User: The target is small ribosomal subunit protein bS6 from Paenarthrobacter aurescens.

Target sequence: MRPYELMVIIDPEVEERTVESSLQKFLNVITTDGGTIEKVDIWGRRRLAYDIKKKSEGIYAVVNFTAAPATAKELDRQLSLNETIMRTKIIRPEDQKVVAE

Starting antibody Fv, numbered sequentially along each chain: VH: QVQLVQSGAEVKKPGASVKVSCKASGYTFTDYYIHWVRQAPGQGLEWMGYINPNSGDTKYHQNFKDRVTMTRDTSISTAYMELSRLRSDDTAVYYCARPRVSSPILGELGYWGQGTTVTVSS VL: DIVMSQSPSSLSASVGDRVTITCKSSQSLVNEIYNQIYLAWYQQKPGKSPKLLIYWASALQSGVPDRFSGSGSGTDFTLTISSLQPEDFATYYCQQGLKGTTFGQGTKLEIK

In silico complex, binder last:
Amino acid sequence: MRPYELMVIIDPEVEERTVESSLQKFLNVITTDGGTIEKVDIWGRRRLAYDIKKKSEGIYAVVNFTAAPATAKELDRQLSLNETIMRTKIIRPEDQKVVAE
Amino acid sequence: QVQLVQSGAEVKKPGASVKVSCKASGYTFTDYYIHWVRQAPGQGLEWMGYINPNSGDTKYHQNFKDRVTMTRDTSISTAYMELSRLRSDDTAVYYCARPRVSSPILGELGYWGQGTTVTVSS
Amino acid sequence: DIVMSQSPSSLSASVGDRVTITCKSSQSLVNEIYNQIYLAWYQQKPGKSPKLLIYWASALQSGVPDRFSGSGSGTDFTLTISSLQPEDFATYYCQQGLKGTTFGQGTKLEIK
Repeated sequence: MRPYELMVIIDPEVEERTVESSLQKFLNVITTDGGTIEKVDIWGRRRLAYDIKKKSEGIYAVVNFTAAPATAKELDRQLSLNETIMRTKIIRPEDQKVVAE
Repeated sequence: QVQLVQSGAEVKKPGASVKVSCKASGYTFTDYYIHWVRQAPGQGLEWMGYINPNSGDTKYHQNFKDRVTMTRDTSISTAYMELSRLRSDDTAVYYCARPRVSSPILGELGYWGQGTTVTVSS
Repeated sequence: DIVMSQSPSSLSASVGDRVTITCKSSQSLVNEIYNQIYLAWYQQKPGKSPKLLIYWASALQSGVPDRFSGSGSGTDFTLTISSLQPEDFATYYCQQGLKGTTFGQGTKLEIK
């Protein structure tokens, strides 16, 4: 079991209030495989630095979880098939330690 | 209501050390990094480093890496910054600050302590 | 370090004026993972802690009046106050958060 961070950018036409419940359906892969959802954080609608699918905004959601690597890969796969999700990134927080140079 | 409350002002002689505390409340202390930023009189803001309160991992700016130690006590939700071998040009206000969001990649500092004045004089 | 350069160093303006402060970075501040620009703006009044105004170059922090706005992309950024109020005299800092943390040198805004 390893810690992960999931970031999704969701189509801005989706109702922001429904985002957490919609994500829970995908996040069930984590708990079904014996992992733990640590935090679900809906950051809300934000302007993108560059367009995705001709959209200049997106709804950001960030999930911190603990799971097996195979579970994280399956979650990424399921999210990538959803047409309302414009971007999915799953990272290991430890790999993002480069802050000062 | 996120709050960061810092320890009181310090007066030190050159060569001494100072340890500033930063007590957090209103949120889960271990979920957010604590950054330390200082400001000399009449000068701009200078980032010193951060600590991950969950793991204790730290990163220090190169200018401070051999003199600064950042620690925390999770049982009392308090972060500490200790600066050793003080010089007169370490006279500054020292701030603790917390990012707006919990992601370890994001460093915009949404919440700040009130500041601790450290004066180093002979 | 990413170098952050602000201009002007100081300026004076009257209540009601539109004020613009600029900030340049020595390299792009776009984070490819988050598709966001890691540029923030802070306001600091004498004797007070800095206050976050703008994050991701253009997003307004909660509780900040909408007369404050941010814009820019890549390396060139602007903070705008659309109608200056007496409480807006302060020093303003830009900050990059992409590779470590670096602040600009500050812009002191004085009210005539």

Expert: All the structures and effects described here are computed predictions of the interface, not measurements.

User: What does Q to N at light-chain position 36 do?

Expert: It is predicted to weaken binding. In CDR-L1, Q36 rests against target Y60 and hydrogen-bonds to both that residue and the backbone of target R47. Asparagine only grazes target A49 and Y60, probably because its amide, on a side chain one carbon shorter, cannot reach. Q36 stays.

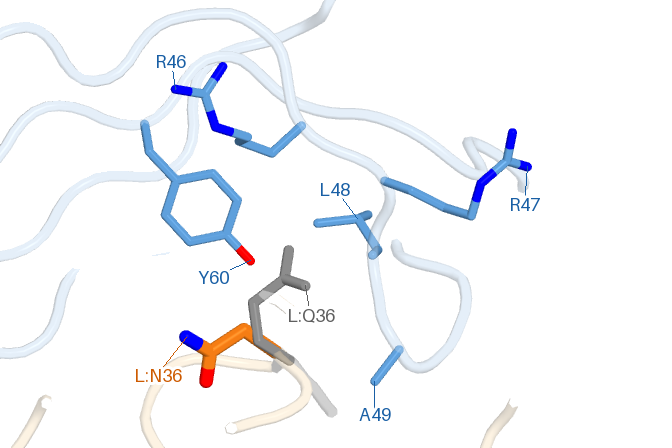
Light-chain Q to N at position 36 near target R47, A49 and Y60, with the old side chain gray, the new one orange and target residues blue. Each close-up shows one of several predicted models, with close polar atoms joined by dashes; a bond that most other predictions lack is treated as absent in the text.

User: And G to P at light-chain position 100?

Expert: This replacement is predicted to be harmless, but brings no gain and is not kept. G100 in CDR-L3 makes a backbone hydrogen bond with target V99. Proline exchanges that for packing against target A100, apparently an even trade.

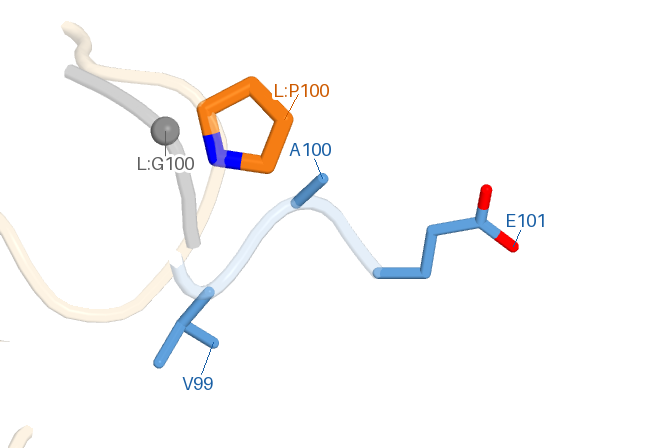
Light-chain G to P at position 100, with target V99, A100 and E101.

User: What about I to R at heavy-chain position 105?

Expert: It scores above the starting sequence and becomes the working design. Both side chains lie against target Q96 from CDR-H3, so the contacts do not explain the gain. A long side chain with a polar end may simply suit this neighbor better.

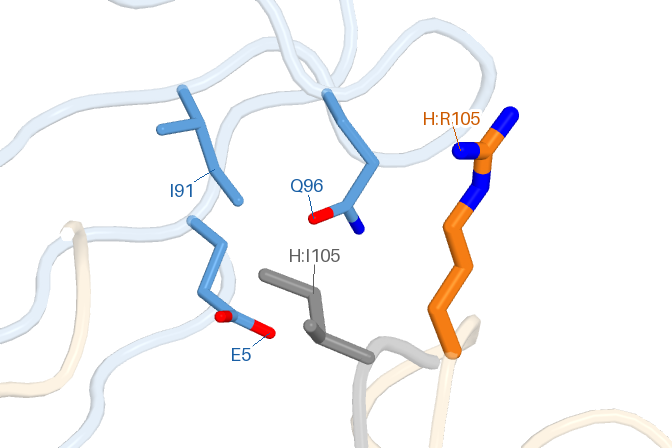
Heavy-chain I to R at position 105, with target E5, I91 and Q96.

User: How does Y to M at light-chain position 34 fare?

Expert: It is predicted to destabilize the complex severely, so Y34 stays. This CDR-L1 tyrosine sits against target M7 and W43 and hydrogen-bonds to target E5, while its backbone bonds to target Y60. Methionine has neither the ring nor the hydroxyl. The variant cannot be placed reliably on the target, leaving its contacts unknown.

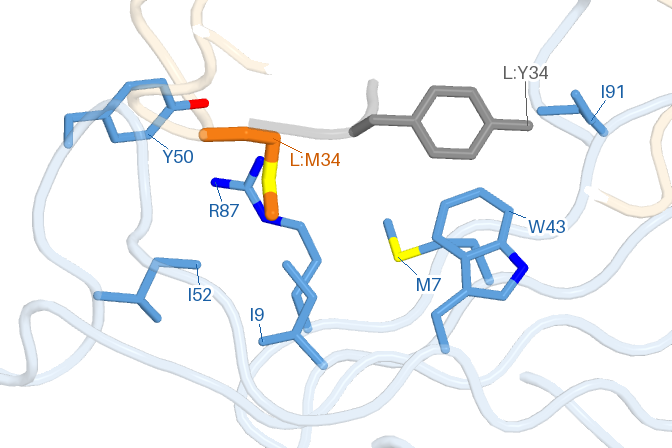
Light-chain Y to M at position 34, overlaid on the earlier pose near target M7, W43 and I91.

User: What happens with I to S at light-chain position 33?

Expert: The design scores below the working design and is dropped. I33 in CDR-L1 touches target K89 and I91, whereas serine reaches only K89. The loss of nonpolar surface probably outweighs a new contact between heavy-chain Y33 and target K97.

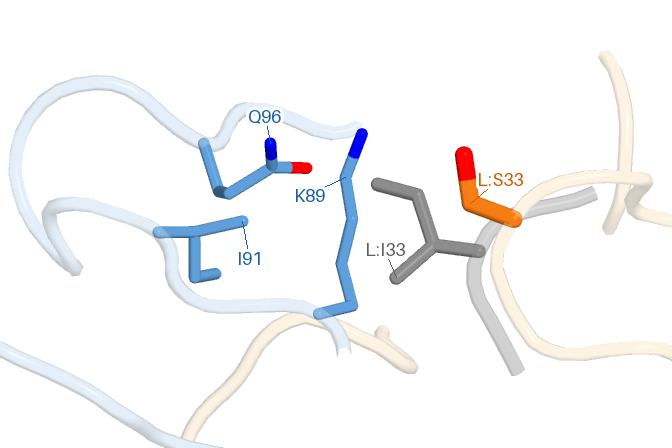
Light-chain I to S at position 33, with target K89, I91 and Q96.

User: And Y to L at light-chain position 38?

Expert: It is predicted to be helpful, and L38 joins the working design. Neither residue at this CDR-L1 position keeps a steady contact with the target, so the cause is unclear. An indirect effect on how the loop sits is one possibility.

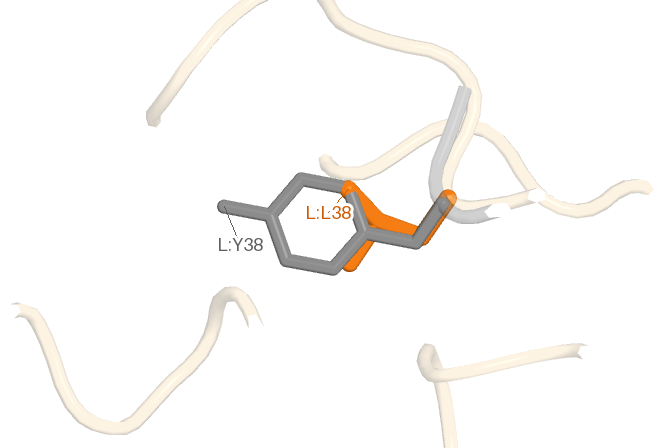
Light-chain Y to L at position 38, with no target residue near enough to be drawn.

User: What does R to Y at heavy-chain position 105 do?

Expert: It scores about level, so R105 remains. In the working design, arginine now hydrogen-bonds to target Q96 as well as lying against it. Tyrosine loses the bond but packs against target I91 and Q96, which suggests that a positive charge is not essential here.

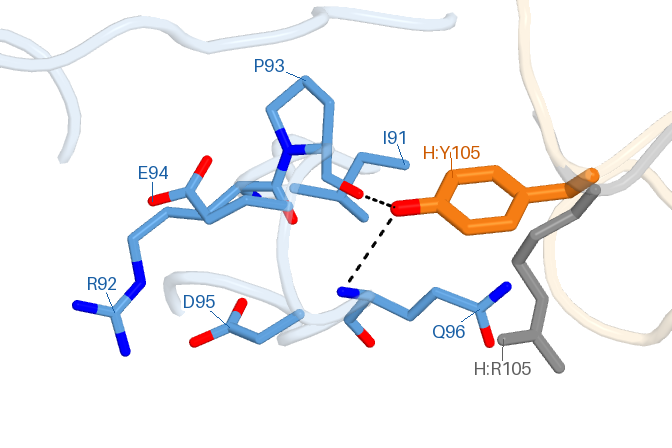
Heavy-chain R to Y at position 105, with target residues I91 through Q96.

User: How about I to Y at light-chain position 33?

Expert: This is predicted to weaken binding, and I33 stays. Isoleucine at this point touches just target K89. Tyrosine keeps that contact, adds target M7 and I91, and hydrogen-bonds to target E5, so the contacts alone do not explain the loss. Since serine also scores lower, the position seems to prefer a medium-sized nonpolar side chain.

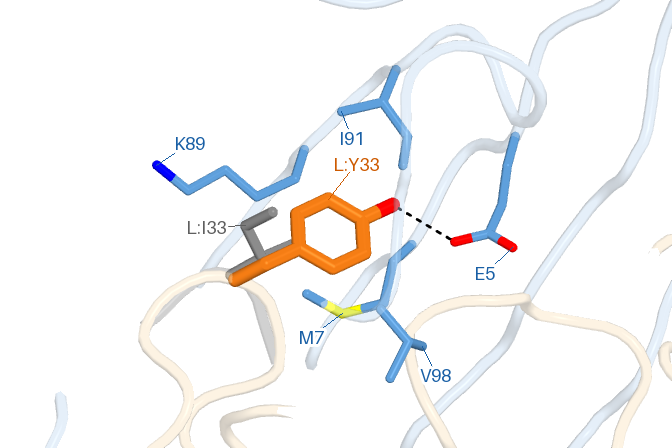
Light-chain I to Y at position 33, with target E5, M7, K89 and I91.

User: And S to Y at heavy-chain position 102?

Expert: The replacement is predicted to be harmful and is left out. S102 in CDR-H3 only brushes target N64, while tyrosine settles against it. No lost contact accounts for the result, though fitting a bulky ring may strain the loop.

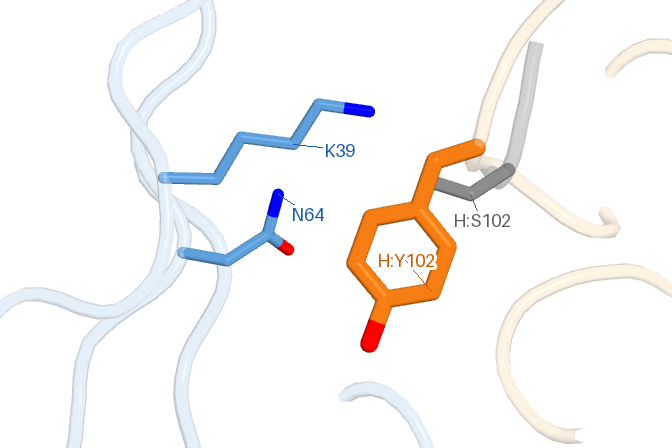
Heavy-chain S to Y at position 102, with target K39 and N64.

User: What about S to N at heavy-chain position 103?

Expert: It scores below the working design, which keeps S103. Both residues hydrogen-bond from CDR-H3 to target E5, so the contacts do not separate them. Perhaps the compact hydroxyl meets the carboxylate with better geometry than the larger amide.

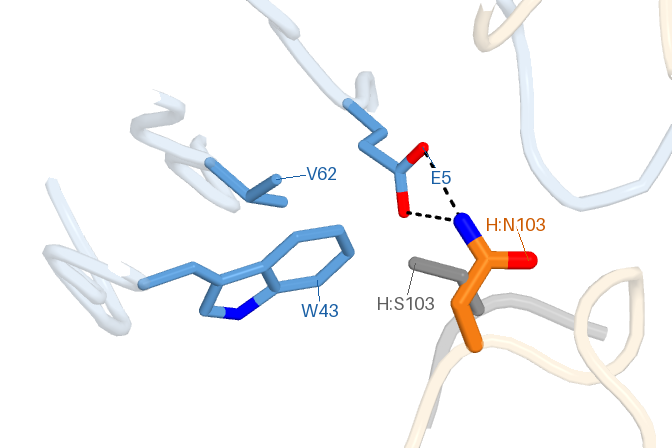
Heavy-chain S to N at position 103, with target E5, W43 and V62.

User: What follows from W to D at light-chain position 56?

Expert: It is predicted to weaken binding greatly, so W56 stays. The CDR-L2 tryptophan lies against target W43 and R46. Aspartate contacts target R46 and R47, forming a salt bridge with the first and a hydrogen bond to the backbone of the second, but it leaves W43 and the antibody shifts.

Heavy-chain S102 gains hydrogen bonds to target K39 and D41, and heavy-chain K59 meets target A100. Meanwhile, heavy-chain S103 loses its bond to target E5, light-chain E32 its bond to target R87, and light-chain I33 its contact with target K89. The broad ring probably holds the antibody in position in a way that a complementary charge cannot.

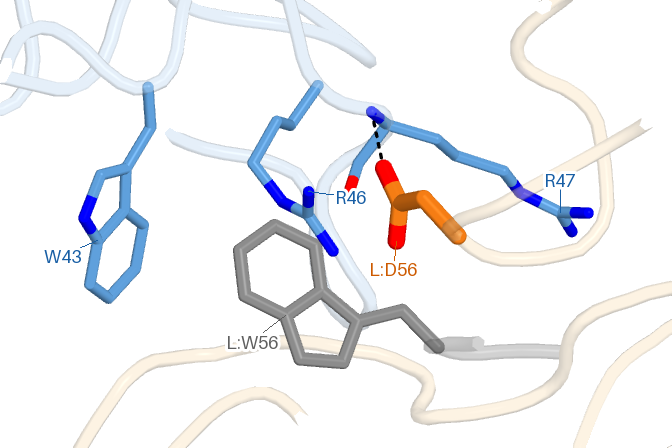
Light-chain W to D at position 56, with target W43, R46 and R47.

User: And N to V at light-chain position 35?

Expert: It is predicted to stabilize the complex, and V35 is carried forward. N35 in CDR-L1 touches target L48 and Y50 and hydrogen-bonds to the backbone of target A49 and Y50. Valine gives up those side-chain bonds but nestles among target I9, A49, Y50, I52 and R87, keeping the backbone bonds to target A49 and Y60. The backbone of light-chain I33 also gains a bond to target R87. This largely nonpolar pocket appears to reward close packing more than the amide's hydrogen bonds.

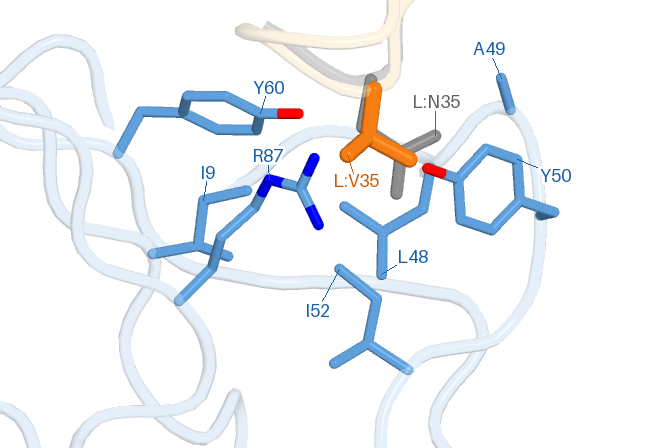
Light-chain N to V at position 35, with target I9, A49, Y50, I52 and R87.

User: How does L to W at heavy-chain position 106 fare?

Expert: It is predicted to destabilize the complex, so L106 remains. This CDR-H3 leucine rests on target W43, whereas tryptophan lies against target Q96 instead. Light-chain I33 picks up target V98, but heavy-chain Y32 loses its bond to target K39, and heavy-chain R105 loses the contacts it now has with target I91 and the R92 backbone. The larger ring probably does not fit the space beside W43.

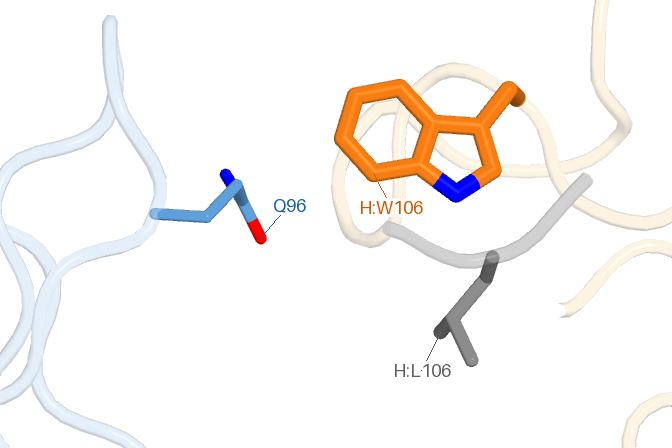
Heavy-chain L to W at position 106 near target Q96, with the old binder overlaid on the new pose.

User: What does Y to M at light-chain position 34 do in the current working design?

Expert: It again scores far below the working design and is not kept. This time methionine can be placed, touching target M7, W43 and Y60 and retaining the backbone bond to Y60, but tyrosine's bond to target E5 is gone. Heavy-chain Y32 also loses its bond to target K39, and heavy-chain R105 its hold on target I91 and R92. Nonpolar contact alone seems insufficient here.

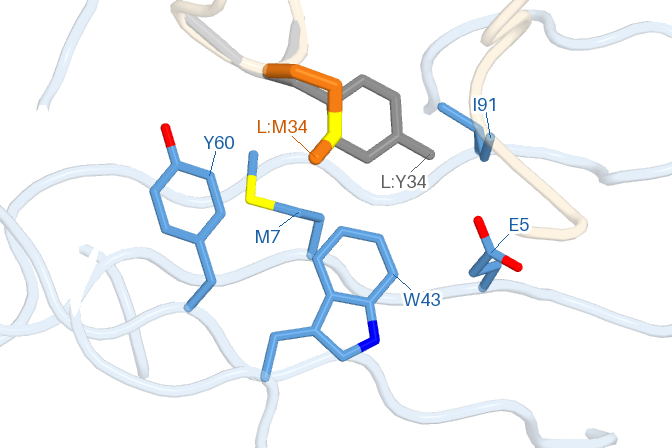
Light-chain Y to M at position 34, with target E5, M7, W43 and Y60.

User: What about S to F at light-chain position 58?

Expert: Predicted binding is essentially unchanged, and S58 stays. Serine in CDR-L2 only skims target R47, while phenylalanine packs against it. Heavy-chain R105 loses its bond to the backbone of target R92, which may offset any benefit.

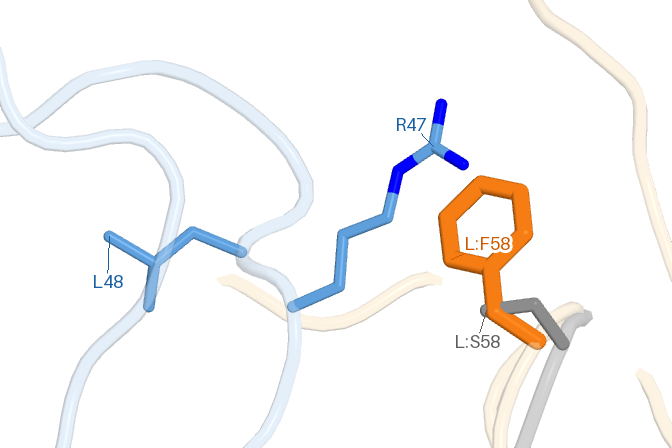
Light-chain S to F at position 58, with target R47 and L48.

User: And T to I at light-chain position 101?

Expert: It is predicted to be harmless, though it is not adopted. Neither residue in CDR-L3 engages the target consistently. The bond from heavy-chain R105 to target R92 disappears here too, suggesting that it contributes little by itself.

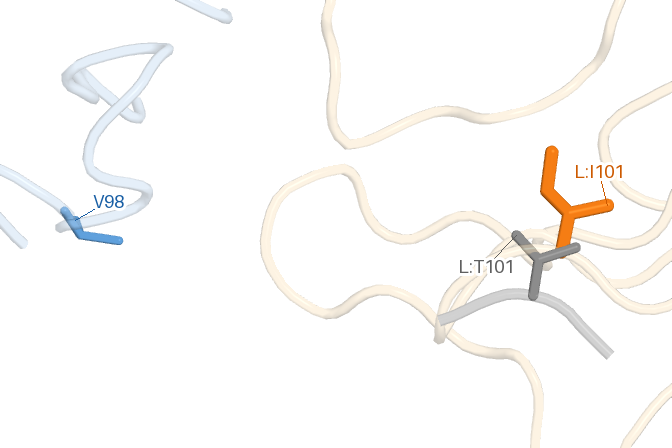
Light-chain T to I at position 101, with target V98.

User: What happens with Y to K at heavy-chain position 50?

Expert: The design scores on a par with the working design, which keeps its tyrosine. That CDR-H2 residue hydrogen-bonds to the backbone of target K97, while lysine makes no lasting contact. This bond to the target's tail appears dispensable.

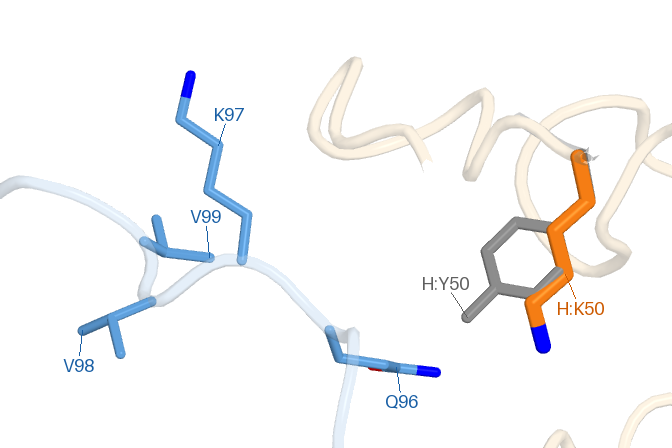
Heavy-chain Y to K at position 50, with target residues Q96 through V99.

User: And E to Q at light-chain position 32?

Expert: It is predicted to be neutral, so E32 stays. Glutamine preserves this CDR-L1 residue's hydrogen bond to target Y50 and its backbone bond to target R87. Packing against Y50 drops away, while light-chain I33 gains contact with target V98. The negative charge seems unnecessary.

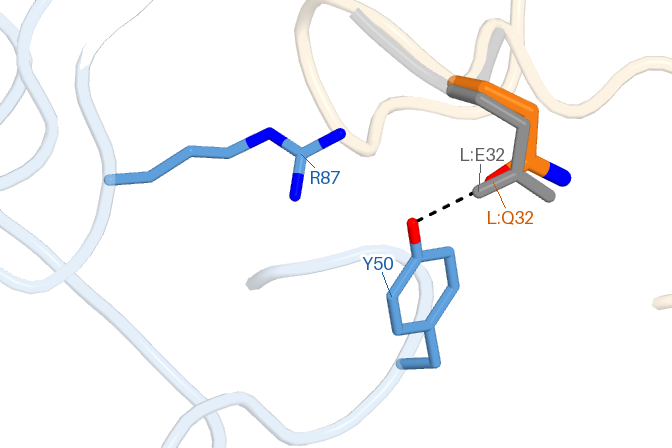
Light-chain E to Q at position 32, with target Y50 and R87.

User: Which design is best overall?

Expert: It is the one combining I to R at heavy-chain position 105, Y to L at light-chain position 38 and N to V at light-chain position 35. It scores far above the start, and its interface is predicted with confidence.

Its sequence: VH: QVQLVQSGAEVKKPGASVKVSCKASGYTFTDYYIHWVRQAPGQGLEWMGYINPNSGDTKYHQNFKDRVTMTRDTSISTAYMELSRLRSDDTAVYYCARPRVSSPRLGELGYWGQGTTVTVSS VL: DIVMSQSPSSLSASVGDRVTITCKSSQSLVNEIYVQILLAWYQQKPGKSPKLLIYWASALQSGVPDRFSGSGSGTDFTLTISSLQPEDFATYYCQQGLKGTTFGQGTKLEIK

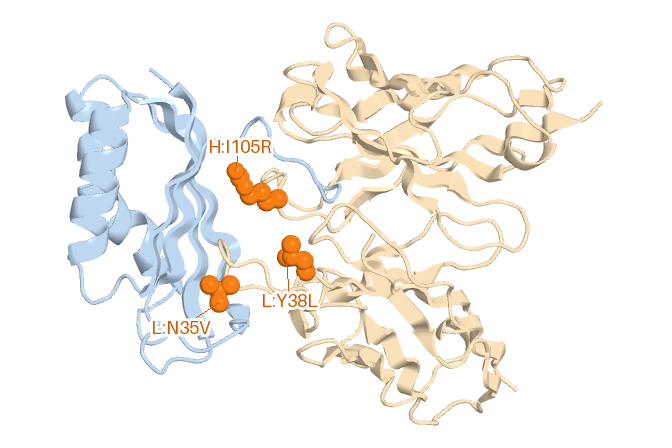
The whole complex, with the target pale blue, the binder pale orange and the side chains that differ from the start as orange spheres.

User: What does this target want from a binder?

Expert: The predictions favor two aromatic anchors: light-chain Y34, against target M7 and W43 and bonded to target E5, and light-chain W56, against target W43 and R46. Around them, the light chain does best with a medium nonpolar residue at 33, a compact nonpolar one at 35 for the pocket by target I9 and I52, and a glutamine at 36 that reaches target R47 and Y60. Leucine is favored at light-chain 38 despite making no steady contact.

On the heavy chain, the predictions favor small serines at 102 and 103, arginine or tyrosine at 105 beside target Q96, and leucine at 106 against target W43. The replacements tried near target K97 to A100, at heavy-chain 50 and light-chain 100 and 101, make little difference.

They disfavor removing either anchor ring, shortening light-chain 33 or 36, and adding bulk at light-chain 33 or heavy-chain 102, 103 or 106, even when the replacement brings a new hydrogen bond or salt bridge.